Client: The target is a SnoaL-like domain-containing protein from Roseivivax marinus: MTEQEKLVRDFIDIVLIRENRAAAEDYFATDAQIVGLEGVAHSSRFEFLRFLSMIQSQFAFVRFEIMQAICDGTWVSLMGQLVVIERGSTRTSDERFQSSVRIEDGRIVEAHFFTDFINFFESMGRLPPRTLDRCLTGERLRFS

The starting nanobody, numbered sequentially along its chain, is: EVQLVESGGGLVQAGGSLRLSCVASGISYLSEKMAWYRQPPGNERDWVATIVGDRAVYADSVKGRFTVSRDNAKNTLYLQMNSLEPEDTATYYCWDNDRKIWGQGTLVTVSS

Co-folded model of the target and the binder:
């Protein structure tokens, strides 16, 4: 296992699973760019940690099981399965989660995260059941 | 001071059972999110199970054999371990996620 892969695995375990957001600043370069959360093009490390705090107050991140790790140059790409439980309920999500992270001088300078938010929120009861299926068959869903 | 103390470890033959306890002191209730981890000799600490409220999730290697439960009145987290295998030999640790504290561990040895 490369040092870069270990850094990303440690970040996931300490910051995401064990929810130690205070440790998170040490993982990022000052001008790091994070993509794929909140639906915006780029987030600073500060915006990312604020988003993470909002999510972790509602959802307990239980486990990230890594299925594949690919390291090439300064990049680490992880594909894994993320298990999340909604706090105060029995609702659980088990979703594929992908990240691609560029590391320079022992710090994350760029990160890209992907997960199935539609299925996640369906599993959590925040979207109606079969939301994706209805969209795939051409239905335009409305909130009123 | 808040402390977690594990107990119930020991030597058991393969196929046997043990029940581990994790007793919290210095607080009036356990955190919503609690977990069990284990560290096999010479290896890193591995996740075993997590409980959030009363909902538990297990590692594939222990699913169906181990059960996590909690008794909030006694500030105690339990791990019932059945059908033990030699590969289950490890020091078992309790983790209180919201307080960020580990217990001191209890050794489980499963003989073949």
């Amino acid at each position: 296992m490369t040092e870069q892969e270990k850094l990303v695995r440690d970040f996931i375990d300490i910051v995401l699973i064990r929810e130690n957001r205070a440790a998170a600043e040490d993982y990022f370069a000052t001008d790091a760019q994070i993509v794929g959360l909140e639906g915006v093009a780029h987030s600073s490390r500060f915006e990312f940690l604020r988003f993470l705090s909002m999510i972790q107050s509602q959802f307990a991140f239980v486990r990230f099981e890594i299925m594949q790790a690919i390291c090439d140059g300064t990049w680490v790409s992880l594909m894994g399965q993320l298990v999340v439980i909604e706090r105060g309920s029995t609702r659980t999500s088990d979703e594929r989660f992908q990240s691609s992270v560029r590391i320079e001088d022992g710090r994350i300078v760029e990160a890209h995260f992907f997960t199935d938010f539609i299925n996640f929120f369906e599993s959590m009861g925040r979207l109606p059941p079969r939301t994706l299926d209805r969209c795939l068959t051409g239905e335009r869903l409305r909130f009123s | 001071e808040v402390q977690l103390v594990e107990s119930g470890g020991g030597l058991v033959q393969a196929g046997g059972s043990l029940r581990l306890s994790c007793v919290a002191s210095g607080i009036s209730y356990l955190s919503e999110k609690m977990a069990w981890y284990r560290q096999p000799p010479g290896n890193e600490r591995d996740w075993v199970a997590t409980i959030v409220g009363d909902r538990a999730v297990y590692a594939d290697s222990v699913k169906g054999r181990f059960t996590v439960s909690r008794d909030n009145a006694k500030n105690t987290l339990y791990l019932q371990m059945n059908s033990l295998e030699p590969e289950d030999t490890a020091t078992y640790y309790c983790w209180d996620n919201d307080r960020k504290i580990w217990g001191q561990g209890t050794l489980v040895t499963v003989s073949s």

Consultant: The structures here are computed, and every effect on binding is a prediction drawn from them rather than a measurement.

Client: What does D98Q do? In the binder's CDR3, Asp98 sits near the like charge of target Glu19.

Consultant: This variant is predicted to bind far more weakly than the starting design, which remains the incumbent. No reliable pose emerges. Removing a repulsion would ordinarily help, so that contact doesn't explain the loss.

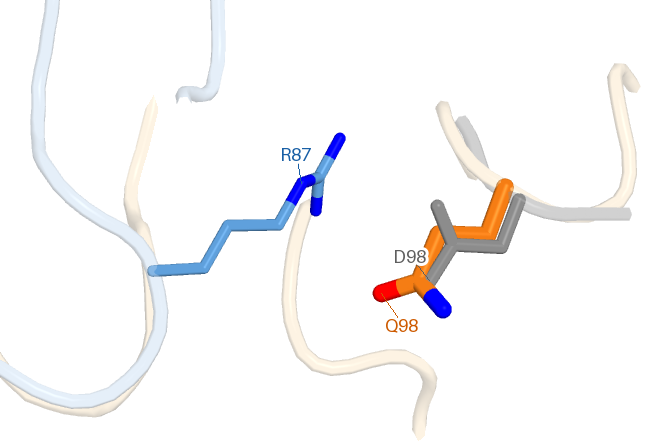
D98Q laid onto the earlier pose near target Arg87, with the old side chain gray, the new one orange and target residues blue. These views use one predicted model apiece and draw its polar contacts as dashes; the text counts only contacts that most of the models share.

Client: How about E32D with T50L? Glu32 in CDR1 lies against target Arg87, forms a salt bridge with it and hydrogen-bonds to the Gly88 backbone. Thr50 in CDR2 touches target Val62.

Consultant: Predicted binding is much weaker, so neither is kept. The binder's placement is uncertain, and either the shorter acid or the bulkier leucine could be responsible.

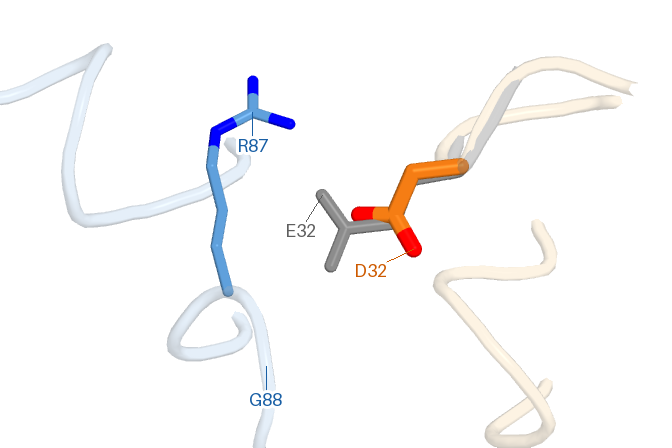
E32D laid onto the earlier pose beside target Arg87 and Gly88.

Client: And V57T? Val57 in CDR2 rests on target Val62 and Ile85.

Consultant: It is predicted to bind far more weakly, and valine stays. There is no dependable pose to inspect, but threonine is about valine's size, which suggests that a hydroxyl is costly against this nonpolar patch.

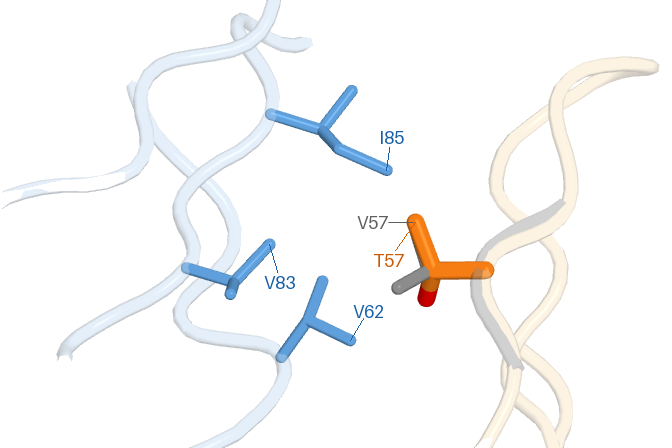
V57T overlaid on the earlier pose with target Val62, Val83 and Ile85.

Client: What about E32D alone, shortening the acid that reaches target Arg87 and Gly88?

Consultant: Predicted binding is about the same, so the incumbent stands. Asp32 keeps the Arg87 salt bridge while losing the packing and the backbone hydrogen bond, which therefore seem dispensable. That implicates T50L, alone or in combination, in the earlier pair's loss.

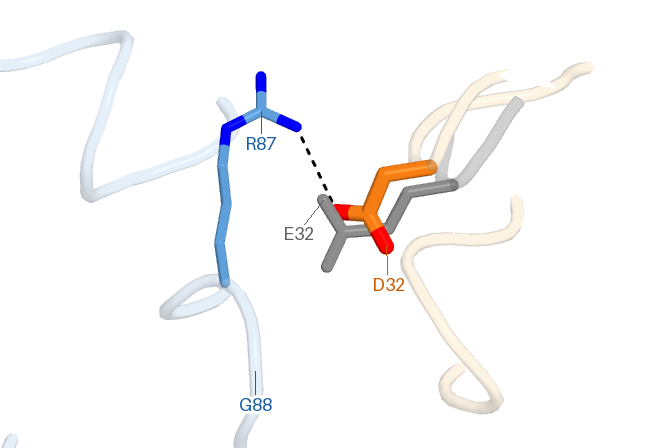
E32D beside target Arg87 and Gly88.

Client: Suppose R55H and K100H come together. Arg55 in CDR2 touches target Ile85 and hydrogen-bonds to Thr92, while Lys100 in CDR3 hydrogen-bonds to the backbone of target Arg18.

Consultant: The pair is predicted to bind more tightly and becomes the incumbent. His55 preserves the arginine's contacts and adds target Thr90. His100 trades the backbone bond for packing against target Asn20, and binder Glu32 loses its bond to Gly88. Compact rings may fit better than long, flexible cations, but neither substitution can be credited separately.

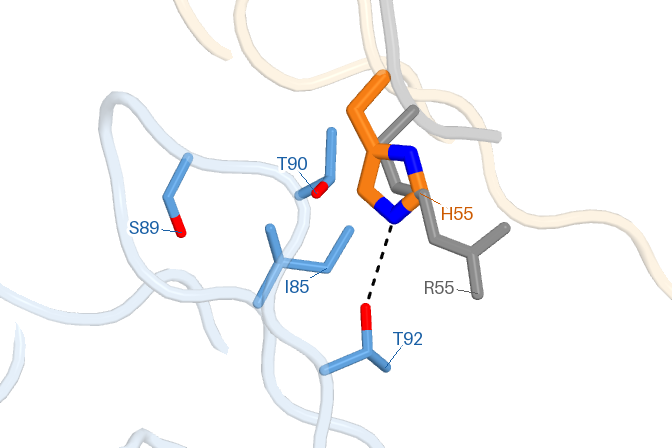
R55H among target Ile85, Ser89, Thr90 and Thr92.

Client: On that background, what does V57W do? Binder Val57 now touches target Val62, Val83 and Ile85.

Consultant: Expected binding is essentially unchanged, and the variant is not kept. Tryptophan covers the same residues. Elsewhere, binder Glu32 and His100 gain hydrogen bonds to the target backbone at Gly88 and Arg18, and binder Glu44 forms a salt bridge with target Lys6, with no evident net benefit.

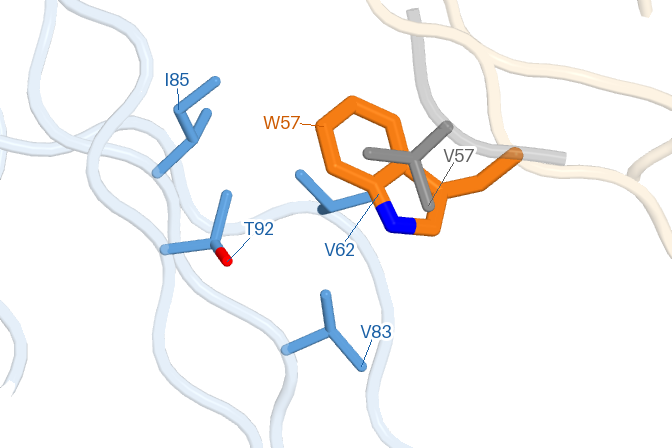
V57W with target Val62, Val83, Ile85 and Thr92.

Client: What if V57I, on that same patch, is paired with N97Y? Asn97 in CDR3 hydrogen-bonds to target Glu19.

Consultant: This combination is predicted to bind much more weakly and is dropped. It has no trustworthy pose. Tyrosine may crowd the asparagine's site, though the isoleucine could also contribute.

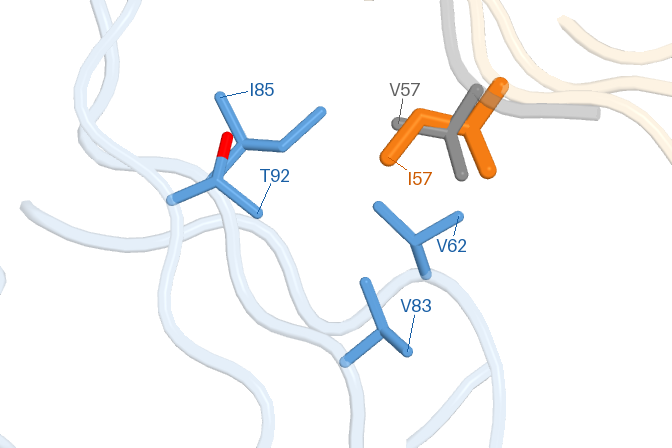
V57I near target Val62, Val83, Ile85 and Thr92.

Client: And V57F, again replacing the valine on target Val62, Val83 and Ile85?

Consultant: Tighter binding is predicted, and Phe57 joins both histidines in the incumbent. The ring retains those contacts and extends to target Thr92. It probably matches the shape of this strand surface, since the larger tryptophan brings no gain.

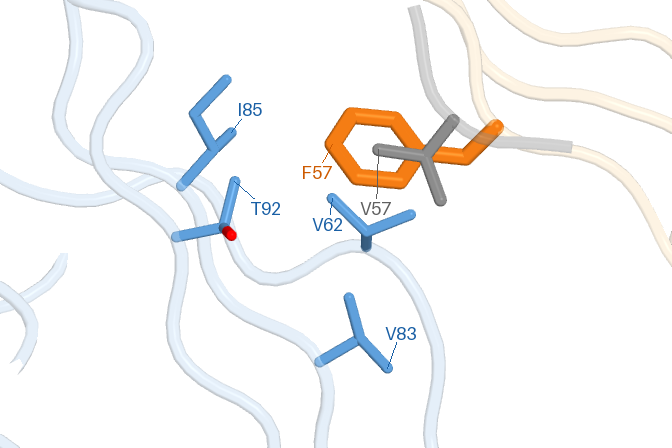
V57F alongside target Val62, Val83, Ile85 and Thr92.

Client: How does K33I fare? Lys33 in CDR1 forms a salt bridge with target Glu19 and hydrogen-bonds to the backbones of Ile17 and Phe61.

Consultant: It is predicted to bind far more weakly, so lysine remains. The variant cannot be placed with confidence. Lysine's amino group can satisfy backbone carbonyls and a carboxylate at once, and isoleucine can do neither, so a polar anchor is probably lost.

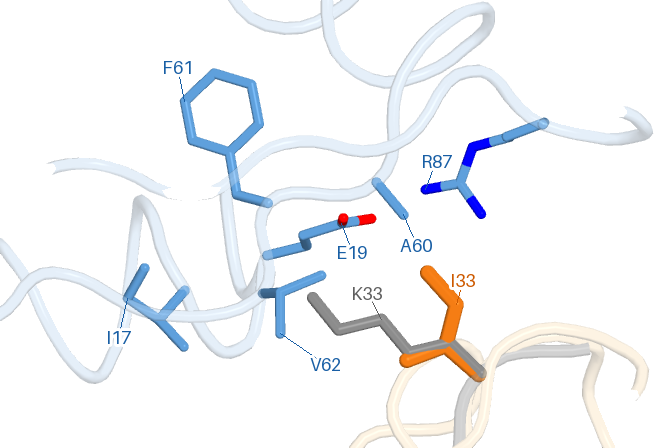
K33I laid onto the earlier pose near target Ile17, Glu19 and Phe61.

Client: What about N97K? Binder Asn97 both touches and hydrogen-bonds to target Glu19.

Consultant: The prediction is for much weaker binding, and the incumbent holds. No convincing pose appears, despite the opposite charge on Glu19. Lysine may be too long here, or may compete with binder Lys33 for that acid.

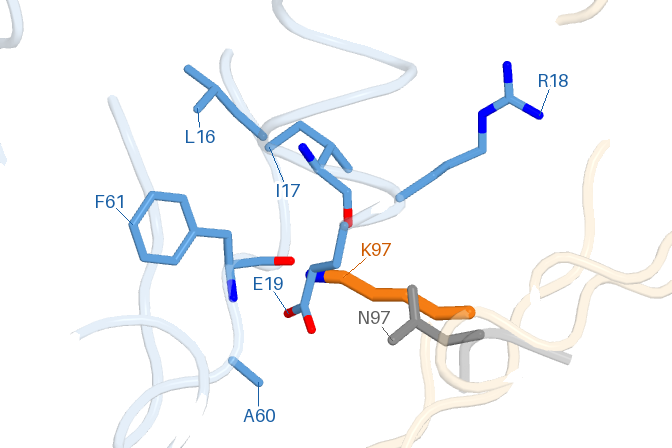
N97K overlaid on the earlier pose near target Ile17, Arg18 and Glu19.

Client: Trp95 in CDR3 lies against target Arg18. What happens with W95F?

Consultant: The variant is predicted to bind about as tightly as the incumbent and does not replace it. Phe95 still meets Arg18, so a smaller aromatic face seems sufficient. Meanwhile, binder Asp98 gains a salt bridge with target Arg87, and binder Asn97 loses its hydrogen bond to Glu19.

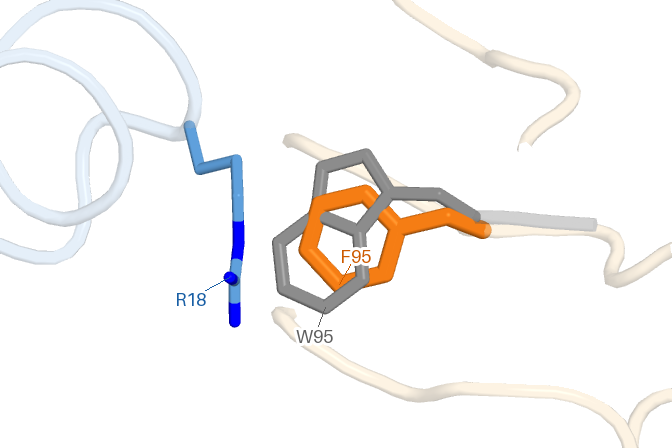
W95F beside target Arg18.

Client: What does E32D do in the present incumbent, where Glu32 has its packing and salt bridge with target Arg87 and its bond to the Gly88 backbone?

Consultant: Again, predicted binding hardly moves, and Glu32 stays. Aspartate retains only the salt bridge, suggesting that either acid is long enough for this position.

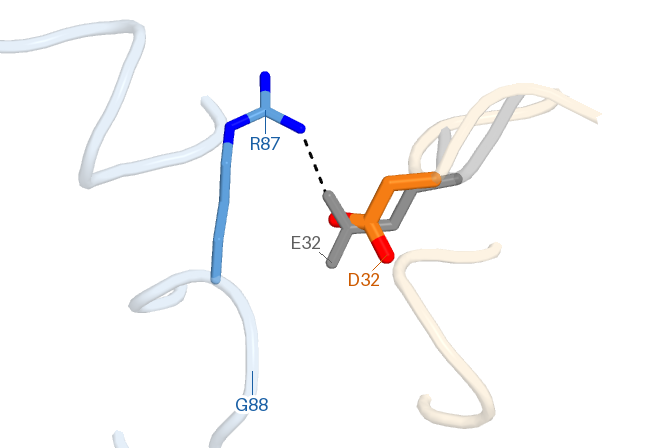
E32D with target Arg87 and Gly88.

Client: Consider W95F with H100F. Binder Trp95 rests on target Arg18, while His100 touches target Asn20 and, in this incumbent, hydrogen-bonds to the backbones of Arg18 and Glu19.

Consultant: That variant is predicted to bind more weakly and is set aside. Phe95 keeps its Arg18 contact, and Phe100 touches Arg18 and Asn20 without hydrogen bonds. Binder Asn97 switches its bond from target Glu19 to the Ile17 backbone. Because W95F alone is neutral, losing histidine's polar ring is the likely cost.

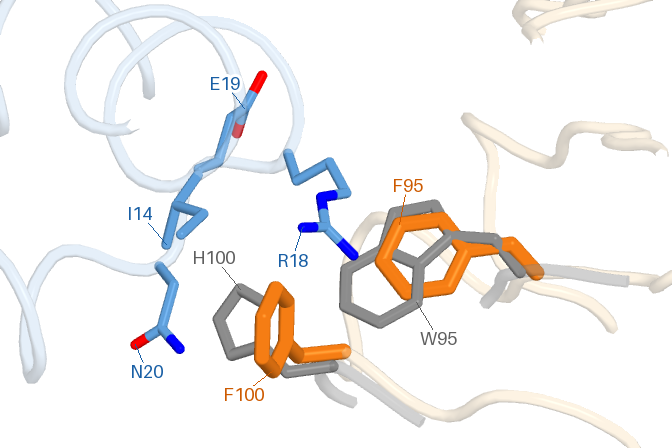
H100F and W95F near target Arg18, Glu19 and Asn20.

Client: How about T50Y with F57N? Both binder positions touch target Val62, and Phe57 also covers Val83, Ile85 and Thr92.

Consultant: Binding is predicted to be far weaker, so neither carries forward. The pose is unresolved. Tyrosine may be too bulky and asparagine too polar for this patch, but their effects cannot be separated.

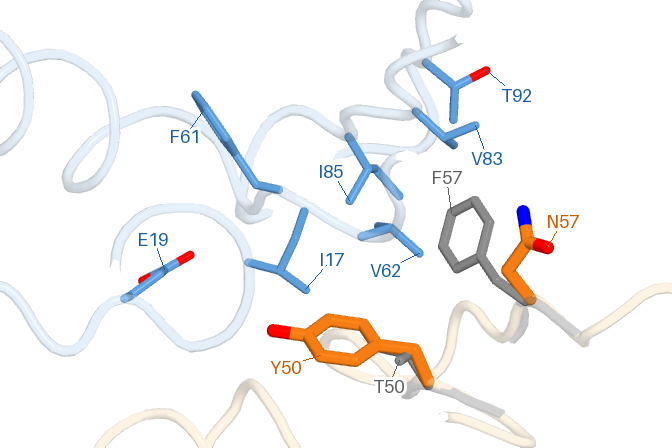
F57N and T50Y laid onto the earlier pose near target Val62, Val83, Ile85 and Thr92.

Client: And W95F with N97G? Binder Trp95 meets target Arg18, and Asn97 touches and hydrogen-bonds to target Glu19.

Consultant: This pair is predicted to bind more tightly, making it the new incumbent. Phe95 stays against Arg18, while Gly97 only grazes Arg18 and Glu19. Binder Asp98 gains a salt bridge with target Arg87, and binder Asp60 approaches the like charge of target Glu65.

W95F alone gives that salt bridge without a benefit, so glycine appears to make the difference, at least alongside Phe95. It may relieve crowding or backbone strain, which would fit the losses in the lysine and tyrosine variants at 97. The contacts alone don't explain the gain.

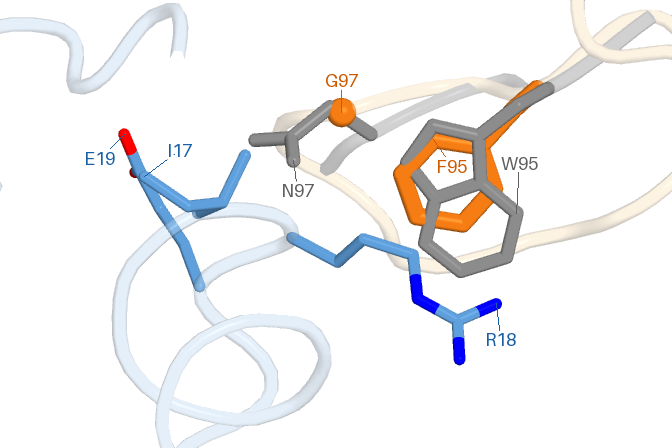
N97G and W95F beside target Ile17, Arg18 and Glu19.

Client: What do F57M and F95L do together? Binder Phe57 covers target Val62, Val83, Ile85 and Thr92, and Phe95 lies against target Arg18.

Consultant: The variant is predicted to bind far more weakly, and both phenylalanines stay. Met57 keeps the nonpolar contacts but misses Thr92, while Leu95 scarcely reaches Arg18. Flat aromatic surfaces may matter at either site or both.

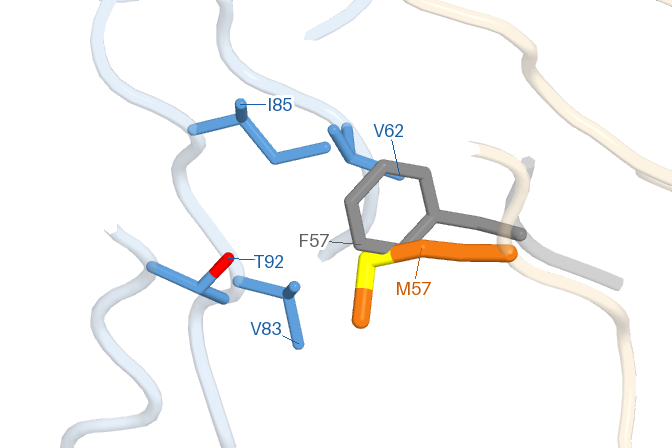
F57M with target Val62, Val83, Ile85 and Thr92.

Client: What about F57P alone, replacing the ring on that same target patch?

Consultant: Weaker binding is predicted, leaving the incumbent in place. Proline touches Val62 and Ile85 but misses Val83 and Thr92. Binder Trp47 gains contact with Val62, binder His55 hydrogen-bonds to Thr92, and the repulsion at binder Asp60 disappears. These shifts apparently fail to offset the reduced coverage or proline's backbone constraint.

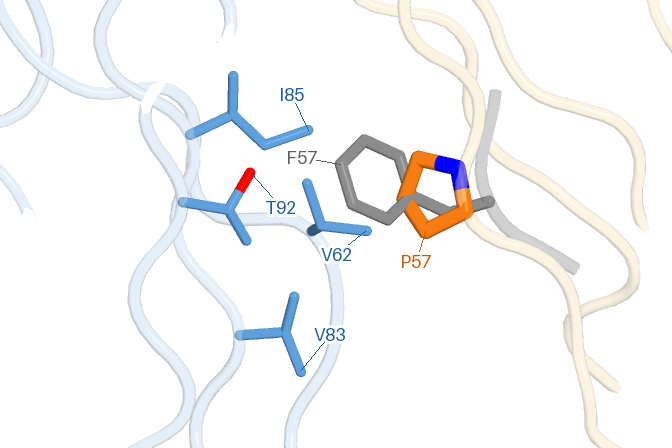
F57P near target Val62, Val83, Ile85 and Thr92.

Client: Which design comes out best overall?

Consultant: The one carrying R55H, V57F, W95F, N97G and K100H. It is predicted to bind far more tightly than the starting nanobody, with a confidently modeled interface.

Its sequence is: EVQLVESGGGLVQAGGSLRLSCVASGISYLSEKMAWYRQPPGNERDWVATIVGDHAFYADSVKGRFTVSRDNAKNTLYLQMNSLEPEDTATYYCFDGDRHIWGQGTLVTVSS

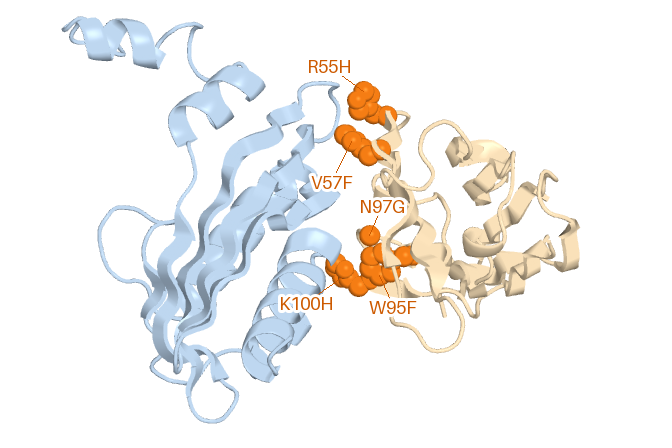
The whole final complex, with the target pale blue, the binder pale orange and side chains that differ from the start as orange spheres.

Client: So what does this target want from a binder?

Consultant: The predictions favor nonpolar coverage of target Val62, Val83 and Ile85, best supplied by phenylalanine at binder position 57, which also reaches Thr92. They favor keeping Thr50 beside it, Lys33 as the apparent anchor to target Glu19 and nearby backbone, and either acid at 32 facing target Arg87.

In CDR3, they favor an aromatic ring at 95 against target Arg18, glycine at 97 alongside Phe95, and a hydrogen-bonding histidine at 100. Histidine at 55 is supported only as part of a pair. Framework Tyr37 and Trp102 also meet target Arg18, and Trp47 meets target Arg63, though their importance is untested.

The predictions argue against threonine or proline at 57, isoleucine at 33, lysine at 97 and glutamine at 98, even though Asp98 lies near a like charge. With less certainty, because the evidence comes from paired substitutions, they also disfavor bulky residues at 50, phenylalanine at 100 and giving up the aromatic rings at both 57 and 95.